Designing an antibody Fv against a Fusobacterium Cro/C1-type HTH DNA-binding domain protein

Target, the Fusobacterium Cro/C1-type HTH DNA-binding domain protein: MDNLDIEKFIKIKCIEKNIKINQLANELNMSRQLMWHHIKKKNKEVLKQVENILNISEGTLKDLKV

Starting Fv, with heavy and light chains each numbered sequentially: VH: QVQLQETGGGLVQPGASMKLSCKASGFTFTDNSLYWVRQRPGQGLEWVAWIDLASGATDYNDKVKGRATITRDTSSNTAYLQMSSLTSEDTAVYYCARLSNGIFYWGQGTTVTVSS VL: DIVLTQTPLTLPVSPGQRATISCRASQSVDMDGLSFLQWYQQKPGQPPKLLVYWGTNLESGVPARFSGSGSGTDFTLTIHPVEPEDFATYFCQQIGVSPVTFGGGTKLEIK

The two are predicted to dock like this:
Amino acid sequence: MDNLDIEKFIKIKCIEKNIKINQLANELNMSRQLMWHHIKKKNKEVLKQVENILNISEGTLKDLKV
Amino acid sequence: QVQLQETGGGLVQPGASMKLSCKASGFTFTDNSLYWVRQRPGQGLEWVAWIDLASGATDYNDKVKGRATITRDTSSNTAYLQMSSLTSEDTAVYYCARLSNGIFYWGQGTTVTVSS
Amino acid sequence: DIVLTQTPLTLPVSPGQRATISCRASQSVDMDGLSFLQWYQQKPGQPPKLLVYWGTNLESGVPARFSGSGSGTDFTLTIHPVEPEDFATYFCQQIGVSPVTFGGGTKLEIK
């Protein structure tokens, strides 16, 4: 398997969970652009919310590369 | 070892119901989503139902909507497929498959035969 | 739903020859430069066995005579040279766009 960066990992999880990227952003009450900005900056609160919405084990996203 | 084992297949009469089980081991059950996929004799693969094992969210192929129910029991690491009003078109091998990194990991399958 | 069209439906070949199997998707299955298309081998009475993932990546333990190529909507599985154990049915699968869909299969037969 190729190593997955945080953005690809989240996109794959969205596919697996049948959640569209726009749905994820809407759940966070932000635009897609702002959502990706916070994810790439590893904003702790946004990563925690993404983990919760996608049922990803807590702390997984912080260890992924950008 | 990651394993998925389907049970519950067999011979059923038209119009009857069936309930298939998929017992999982070797991975954290609720970290995954799971599909039931069937293969009719001599034909290709067709998804039947999907479940997010954590949330319980479900989706169904239109061909089985209204007569299929996918469920899970997180205490026993088991997913189920229940279908009613069976016809000869439902005769197939039924697989469960977990989804990890966008790849299916398949069970061994259980055969359902709907005889006229 | 994305329709995956495999050709041919039946492919007679002799051992030692090249087999080429096509899978065409009704719309792109790519996401960020990755093609979410898999190839599986299936023998009677067995579940599908993964050969190629994400269009071109050979699964560990799969012989190098298997290869996947293509992107977007057009994908190819190539077997060269064909060995006696390769006579089986081959399926493509996509997960790039929900719901998951499968090709109809190509039966590789001894000529």
């Amino acid at each position: 398997m190729d190593n997955l960066d945080i953005e690809k990992f989240i996109k794959i999880k969205c596919i697996e969970k049948n959640i569209k990227i726009n749905q994820l952003a809407n759940e966070l009450n932000m635009s897609r652009q702002l959502m990706w900005h916070h994810i790439k900056k590893k904003n702790k609160e946004v990563l925690k919310q993404v983990e919760n919405i996608l049922n990803i084990s807590e702390g997984t996203l912080k260890d992924l590369k950008v | 070892q990651v394993q998925l084992q389907e049970t519950g297949g067999g011979l059923v009469q038209p119009g009857a119901s069936m309930k298939l089980s998929c017992k999982a081991s070797g991975f954290t059950f609720t970290d995954n989503s799971l599909y039931w996929v069937r293969q009719r004799p001599g034909q290709g693969l067709e998804w039947v139902a999907w479940i997010d094992l954590a949330s319980g969210a479900t989706d169904y192929n239109d061909k089985v909507k209204g007569r299929a129910t996918i469920t899970r029991d997180t205490s026993s690491n088991t997913a189920y497929l229940q279908m009613s009003s069976l016809t000869s078109e439902d005769t197939a091998v039924y697989y469960c498959a977990r989804l990890s990194n966008g790849i299916f990991y398949w069970g061994q399958g259980t055969t359902v035969t709907v005889s006229s | 739903d994305i329709v995956l069209t495999q050709t041919p439906l039946t492919l007679p070949v002799s051992p030692g020859q090249r087999a080429t199997i096509s899978c065409r998707a009704s719309q792109s299955v790519d996401m960020d430069g990755l093609s979410f298309l898999q190839w599986y081998q299936q023998k009677p009475g067995q579940p599908p066995k993964l050969l190629v993932y994400w269009g071109t990546n050979l699964e560990s333990g799969v012989p190098a005579r298997f290869s996947g190529s293509g992107s977007g909507t057009d994908f190819t599985l190539t077997i060269h040279p064909v060995e006696p154990e390769d006579f089986a049915t081959y399926f493509c699968q996509q997960i790039g766009v929900s719901p998951v869909t499968f090709g109809g299969g190509t039966k590789l037969e001894i000529k």

All structures and binding effects described here are predicted by computation, and none has been measured.

Mutant 1. Heavy S100D is predicted to make no real difference, so the starting Fv remains the working design. The serine, in CDR-H3, only grazes target E16. Aspartate puts a negative charge near that glutamate, which ought to be unfavorable, but the position may be too peripheral for the repulsion to matter.

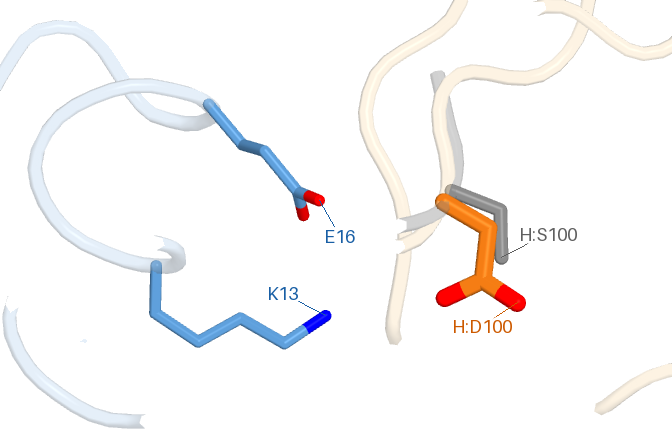
Heavy S100D near target K13 and E16, with the old side chain in gray, the new one in orange and target residues in blue. Each close-up shows one of several predicted models, with close polar atoms joined by dashes; only those that persist from model to model count as bonds in the text.

Mutant 2. Heavy Y105K + light D32A + light Y53D is expected to hurt binding badly. In the working design, light D32 in CDR-L1 forms a salt bridge with target K11, framework residue light Y53 rests on target M1 and hydrogen-bonds to its backbone, and heavy Y105 brushes M1. The mutant cannot be placed reliably on the target. Charges may be poor replacements for the rings around M1, but no single substitution can be blamed.

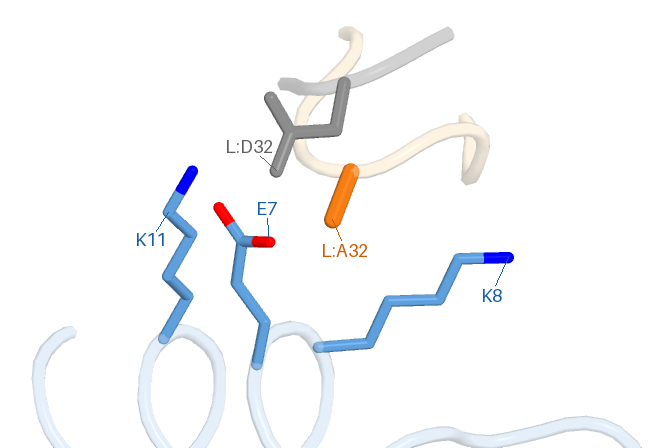
Light D32A with target E7, K8 and K11.

Mutant 3. Heavy L99Y comes out behind in the prediction. This CDR-H3 leucine lies against target E16, and with tyrosine there is no dependable model of the complex. The larger, more rigid ring plausibly fits this space less well.

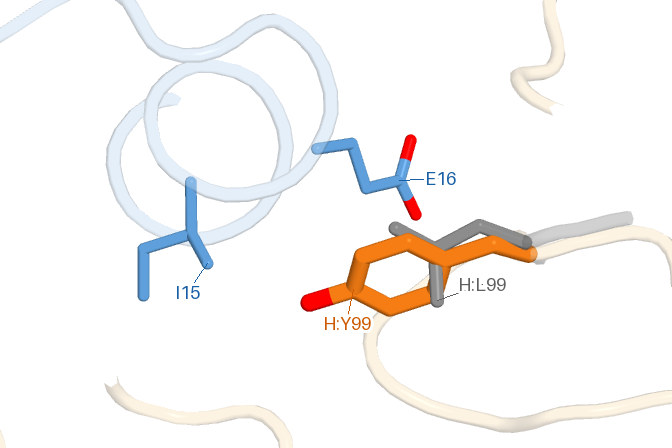
Heavy L99Y beside target I15 and E16.

Mutant 4. Heavy S33T + heavy D52W + heavy I103Q gives a poorer predicted binder. Beforehand, heavy S33 hydrogen-bonds to the backbone of target E16, heavy D52 pairs with the charge of target K17, and heavy I103 contacts target M1. The new contacts are uncertain. Tryptophan cannot keep the salt bridge and glutamine is more polar than isoleucine, so either could contribute.

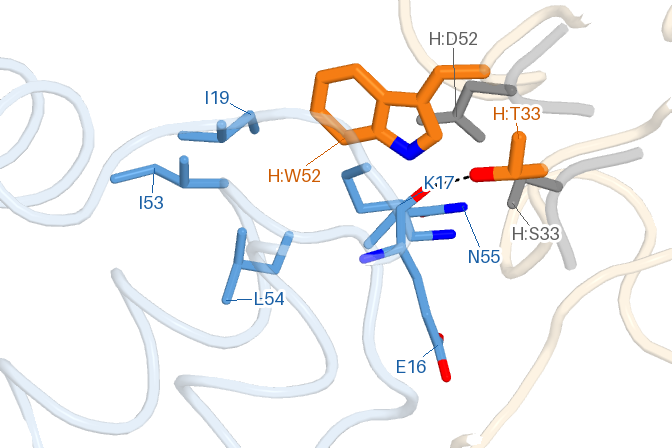
Heavy D52W + heavy S33T with target residues including E16, K17 and I19.

Mutant 5. Heavy W50F + heavy D52T + light F36W falls far behind in the prediction. Heavy W50 in CDR-H2 normally covers target K17 and N18, next to the heavy D52 salt bridge, while light F36 in CDR-L1 meets target I12. No trustworthy bound arrangement emerges. Shrinking one ring, enlarging another and removing a charge may disturb both chains' contacts at once.

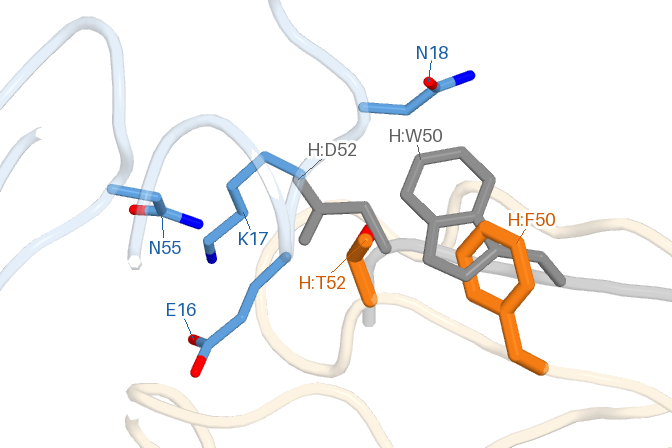
Heavy W50F + heavy D52T with target E16, K17, N18 and N55.

Mutant 6. Heavy D31E + light D32P + light Y53R is predicted to be harmless but no improvement, and is not kept. Heavy E31 gains a hydrogen bond to target S57. Light P32 gives up the salt bridge to target K11 but also removes a negative charge near target E7, and light R53 retains only a faint contact with target M1. Elsewhere, heavy N101 gains a hydrogen bond to target K13, light M31 trades target I15 for K8, and light W54 loses target L4. The gains and losses may simply cancel.

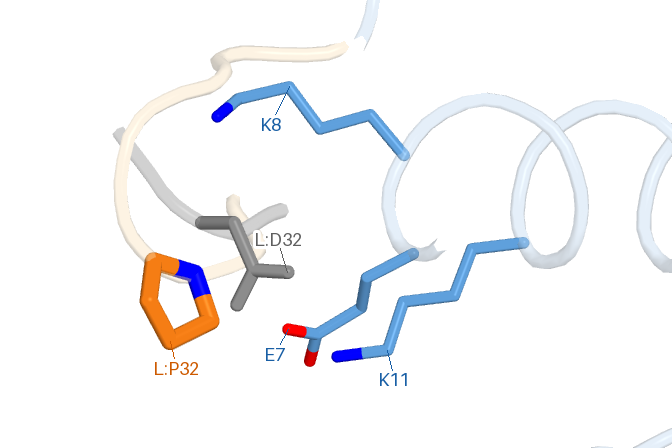
Light D32P with target E7, K8 and K11.

Mutant 7. Heavy D31E alone leaves predicted binding about level. The CDR-H1 aspartate has no consistent partner, and the longer glutamate just reaches target K17. The hydrogen bond to target S57 from mutant 6 does not recur, suggesting that it depends on the accompanying substitutions.

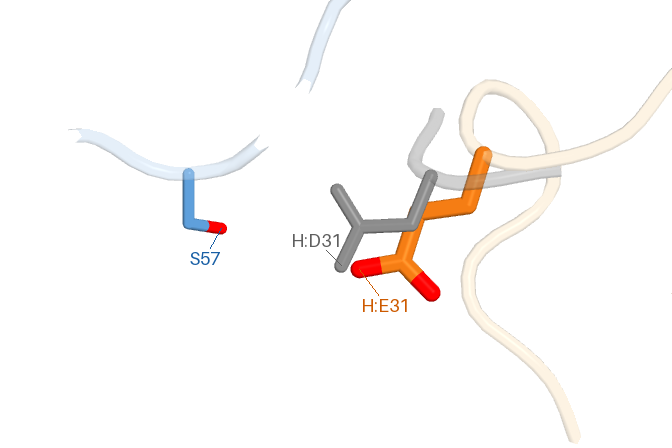
Heavy D31E with target S57.

Mutant 8. Heavy L99R + heavy Y105I + light L34V is predicted to be very harmful. Of the original residues, only heavy L99 makes a firm contact, with target E16; heavy Y105 skims target M1, and light L34 has no regular partner. Arginine might seem a natural match for E16, yet the mutant has no well-defined placement. As in mutant 3, a large residue may not fit at heavy 99, although its effect is not isolated here.

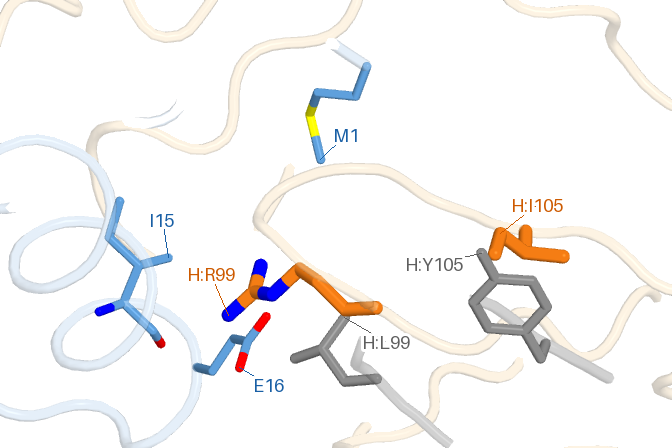
Heavy L99R + heavy Y105I with target M1, I15 and E16.

Mutant 9. Heavy A57R + heavy G102A + light M31L comes out far ahead in the prediction and becomes the working design. In CDR-H2, heavy R57 hydrogen-bonds to the backbone of target K17, whereas alanine has no lasting contact. In CDR-H3, heavy A102 keeps glycine's backbone hydrogen bond to target E16 and adds packing against target I15. Light L31 lies on target K11 and I15, as methionine does. Adding contacts while preserving old ones is a likely explanation, but the credit belongs to the set.

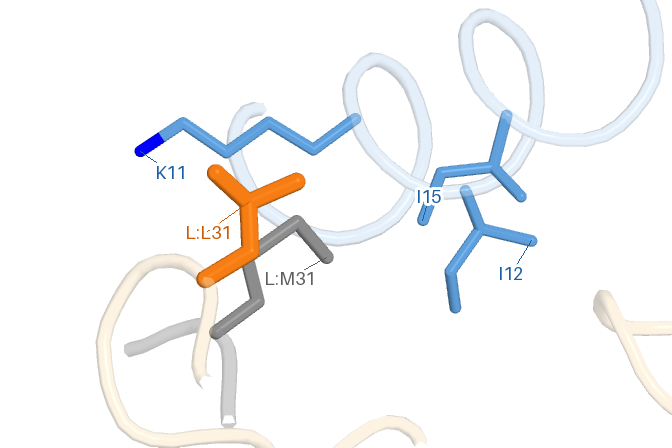
Light M31L with target K11, I12 and I15.

Mutant 10. Heavy A54G + heavy R57F + heavy L99V is expected to hurt. Phenylalanine at heavy 57 loses the hydrogen bond to target K17 and finds no replacement, and the shorter valine at heavy 99 hardly reaches target E16. Heavy 54 stays in marginal contact with target N55. The losses at 57 and 99 are therefore the likelier causes.

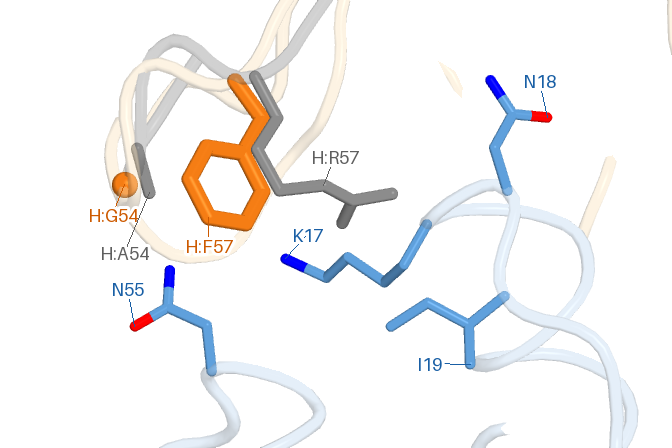
Heavy R57F + heavy A54G with target K17, N18, I19 and N55.

Mutant 11. Light L34D yields a better predicted binder and joins the working design. The CDR-L1 leucine by now rests against target K8, whereas aspartate contacts both target K8 and K11 and forms salt bridges with them. Light L31 gains a backbone hydrogen bond to K11 and contact with target I21, and heavy D59 gains a hydrogen bond to target N18. In exchange, light D32 loses its packing and salt bridge with K11, and heavy A102 its backbone bond to target E16. An acid that serves both lysines appears to be worth these losses.

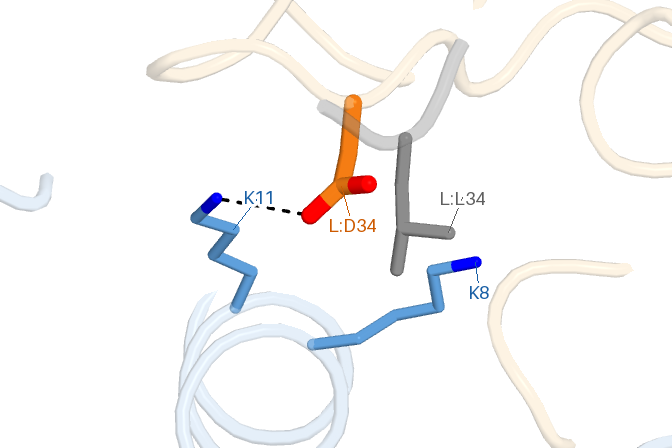
Light L34D with target K8 and K11, the previous binder overlaid on the new pose.

Mutant 12. Light L31N is a much poorer predicted binder. Leucine nestles against target K11, I15 and I21, but asparagine only grazes them. The backbone hydrogen bond to K11 disappears, as does the bond from heavy D59 to target N18. Since the two side chains are similar in size, the likely problem is a polar amide facing a hydrophobic patch.

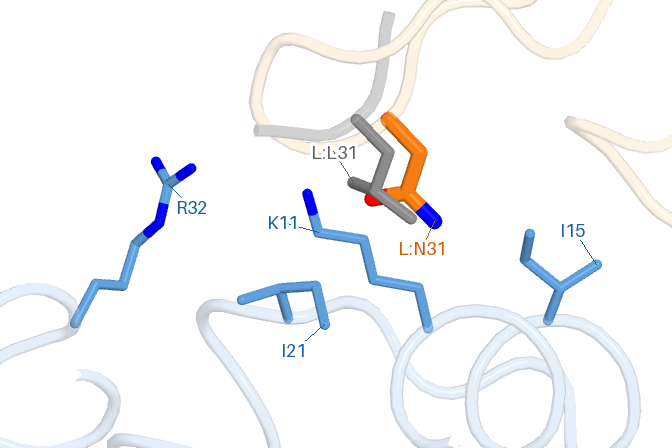
Light L31N with target K11, I15, I21 and R32.

Mutant 13. Heavy N101V is predicted to be harmful. Both residues at this CDR-H3 position contact target M1 and make a backbone hydrogen bond to target E16, so the local contacts do not explain the result. The bond from heavy D59 to target N18 is lost, perhaps through a small adjustment of the interface.

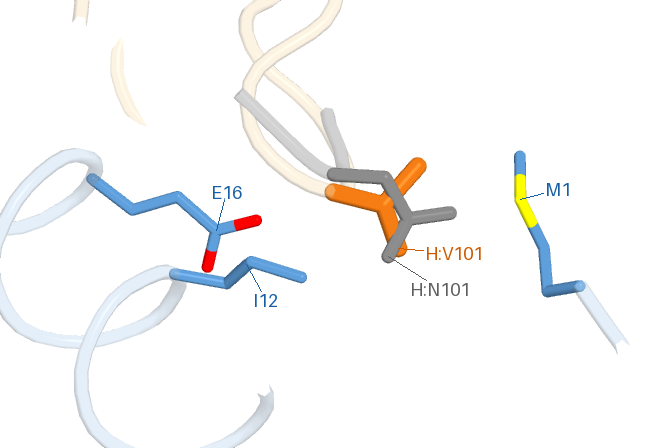
Heavy N101V with target M1, I12 and E16.

Mutant 14. Heavy D52W + light F36L + light Y53W is expected to hurt severely. Heavy W52 replaces the salt bridge to target K17 with packing against target K17, I19 and L54. Light F36 spans target K8, K11, I12 and I15, while leucine merely brushes I15; light W53 keeps the contact with target M1. The binder shifts, gaining contacts to target N55 and the E16 backbone but losing others to K11, I15 and N18. The new contacts seemingly cannot make up for the old.

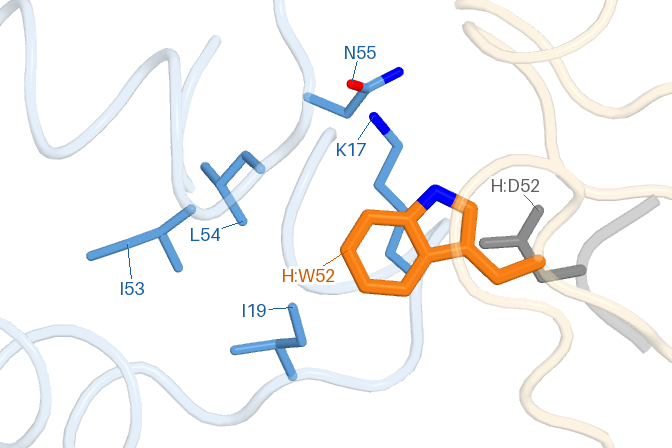
Heavy D52W with target K17, I19, I53, L54 and N55.

Mutant 15. Light G96P comes out behind in the prediction. In CDR-L3, proline makes fuller contact with target I15 than glycine does, but heavy D59 again loses its hydrogen bond to target N18. Proline's restricted backbone may strain the loop enough to outweigh the added packing.

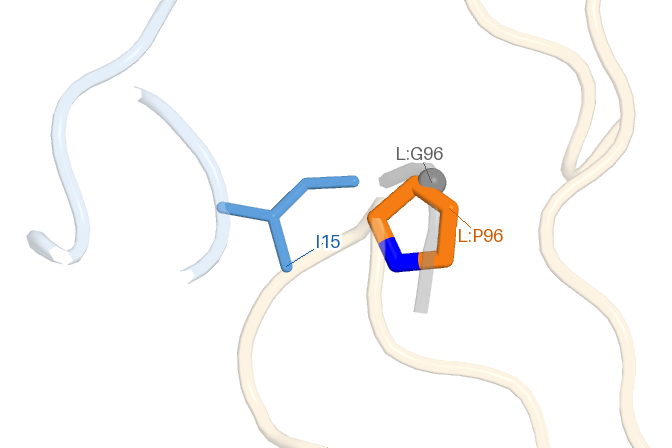
Light G96P beside target I15.

The best design overall is mutant 11, which carries heavy A57R + heavy G102A + light M31L + light L34D. It is a far better predicted binder than the starting Fv, and its interface is modelled with confidence.

Final design: VH: QVQLQETGGGLVQPGASMKLSCKASGFTFTDNSLYWVRQRPGQGLEWVAWIDLASGRTDYNDKVKGRATITRDTSSNTAYLQMSSLTSEDTAVYYCARLSNAIFYWGQGTTVTVSS VL: DIVLTQTPLTLPVSPGQRATISCRASQSVDLDGDSFLQWYQQKPGQPPKLLVYWGTNLESGVPARFSGSGSGTDFTLTIHPVEPEDFATYFCQQIGVSPVTFGGGTKLEIK

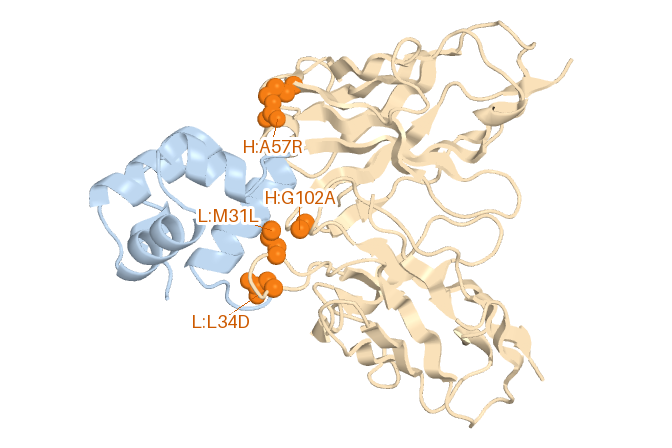
The final complex, with the target in pale blue, the binder in pale orange and side chains that differ from the start as orange spheres.

For this target, the predictions favor acids facing its lysines and nonpolar side chains on the neighboring isoleucines. Light D34 pairs with target K8 and K11, heavy D52 with target K17, and light D32 with target R32 while also contacting target W36. Light L31, F36, W54 and I95, with heavy A102, cover the patch formed by target I12, I15 and I21. Single substitutions directly support an acid at light 34 and a hydrophobic residue at light 31.

Along target E16 to N18, the favored design uses heavy W50 and L99 for packing, and heavy S33, R57, D59 and the N101 backbone for hydrogen bonds. Target M1 sits among light Y53 and W54 and heavy N101 and I103. The predictions argue against asparagine at light 31, tyrosine at heavy 99, valine at heavy 101 and proline at light 96. They also discourage replacing heavy D52 or light F36, although that evidence comes only from combined substitutions.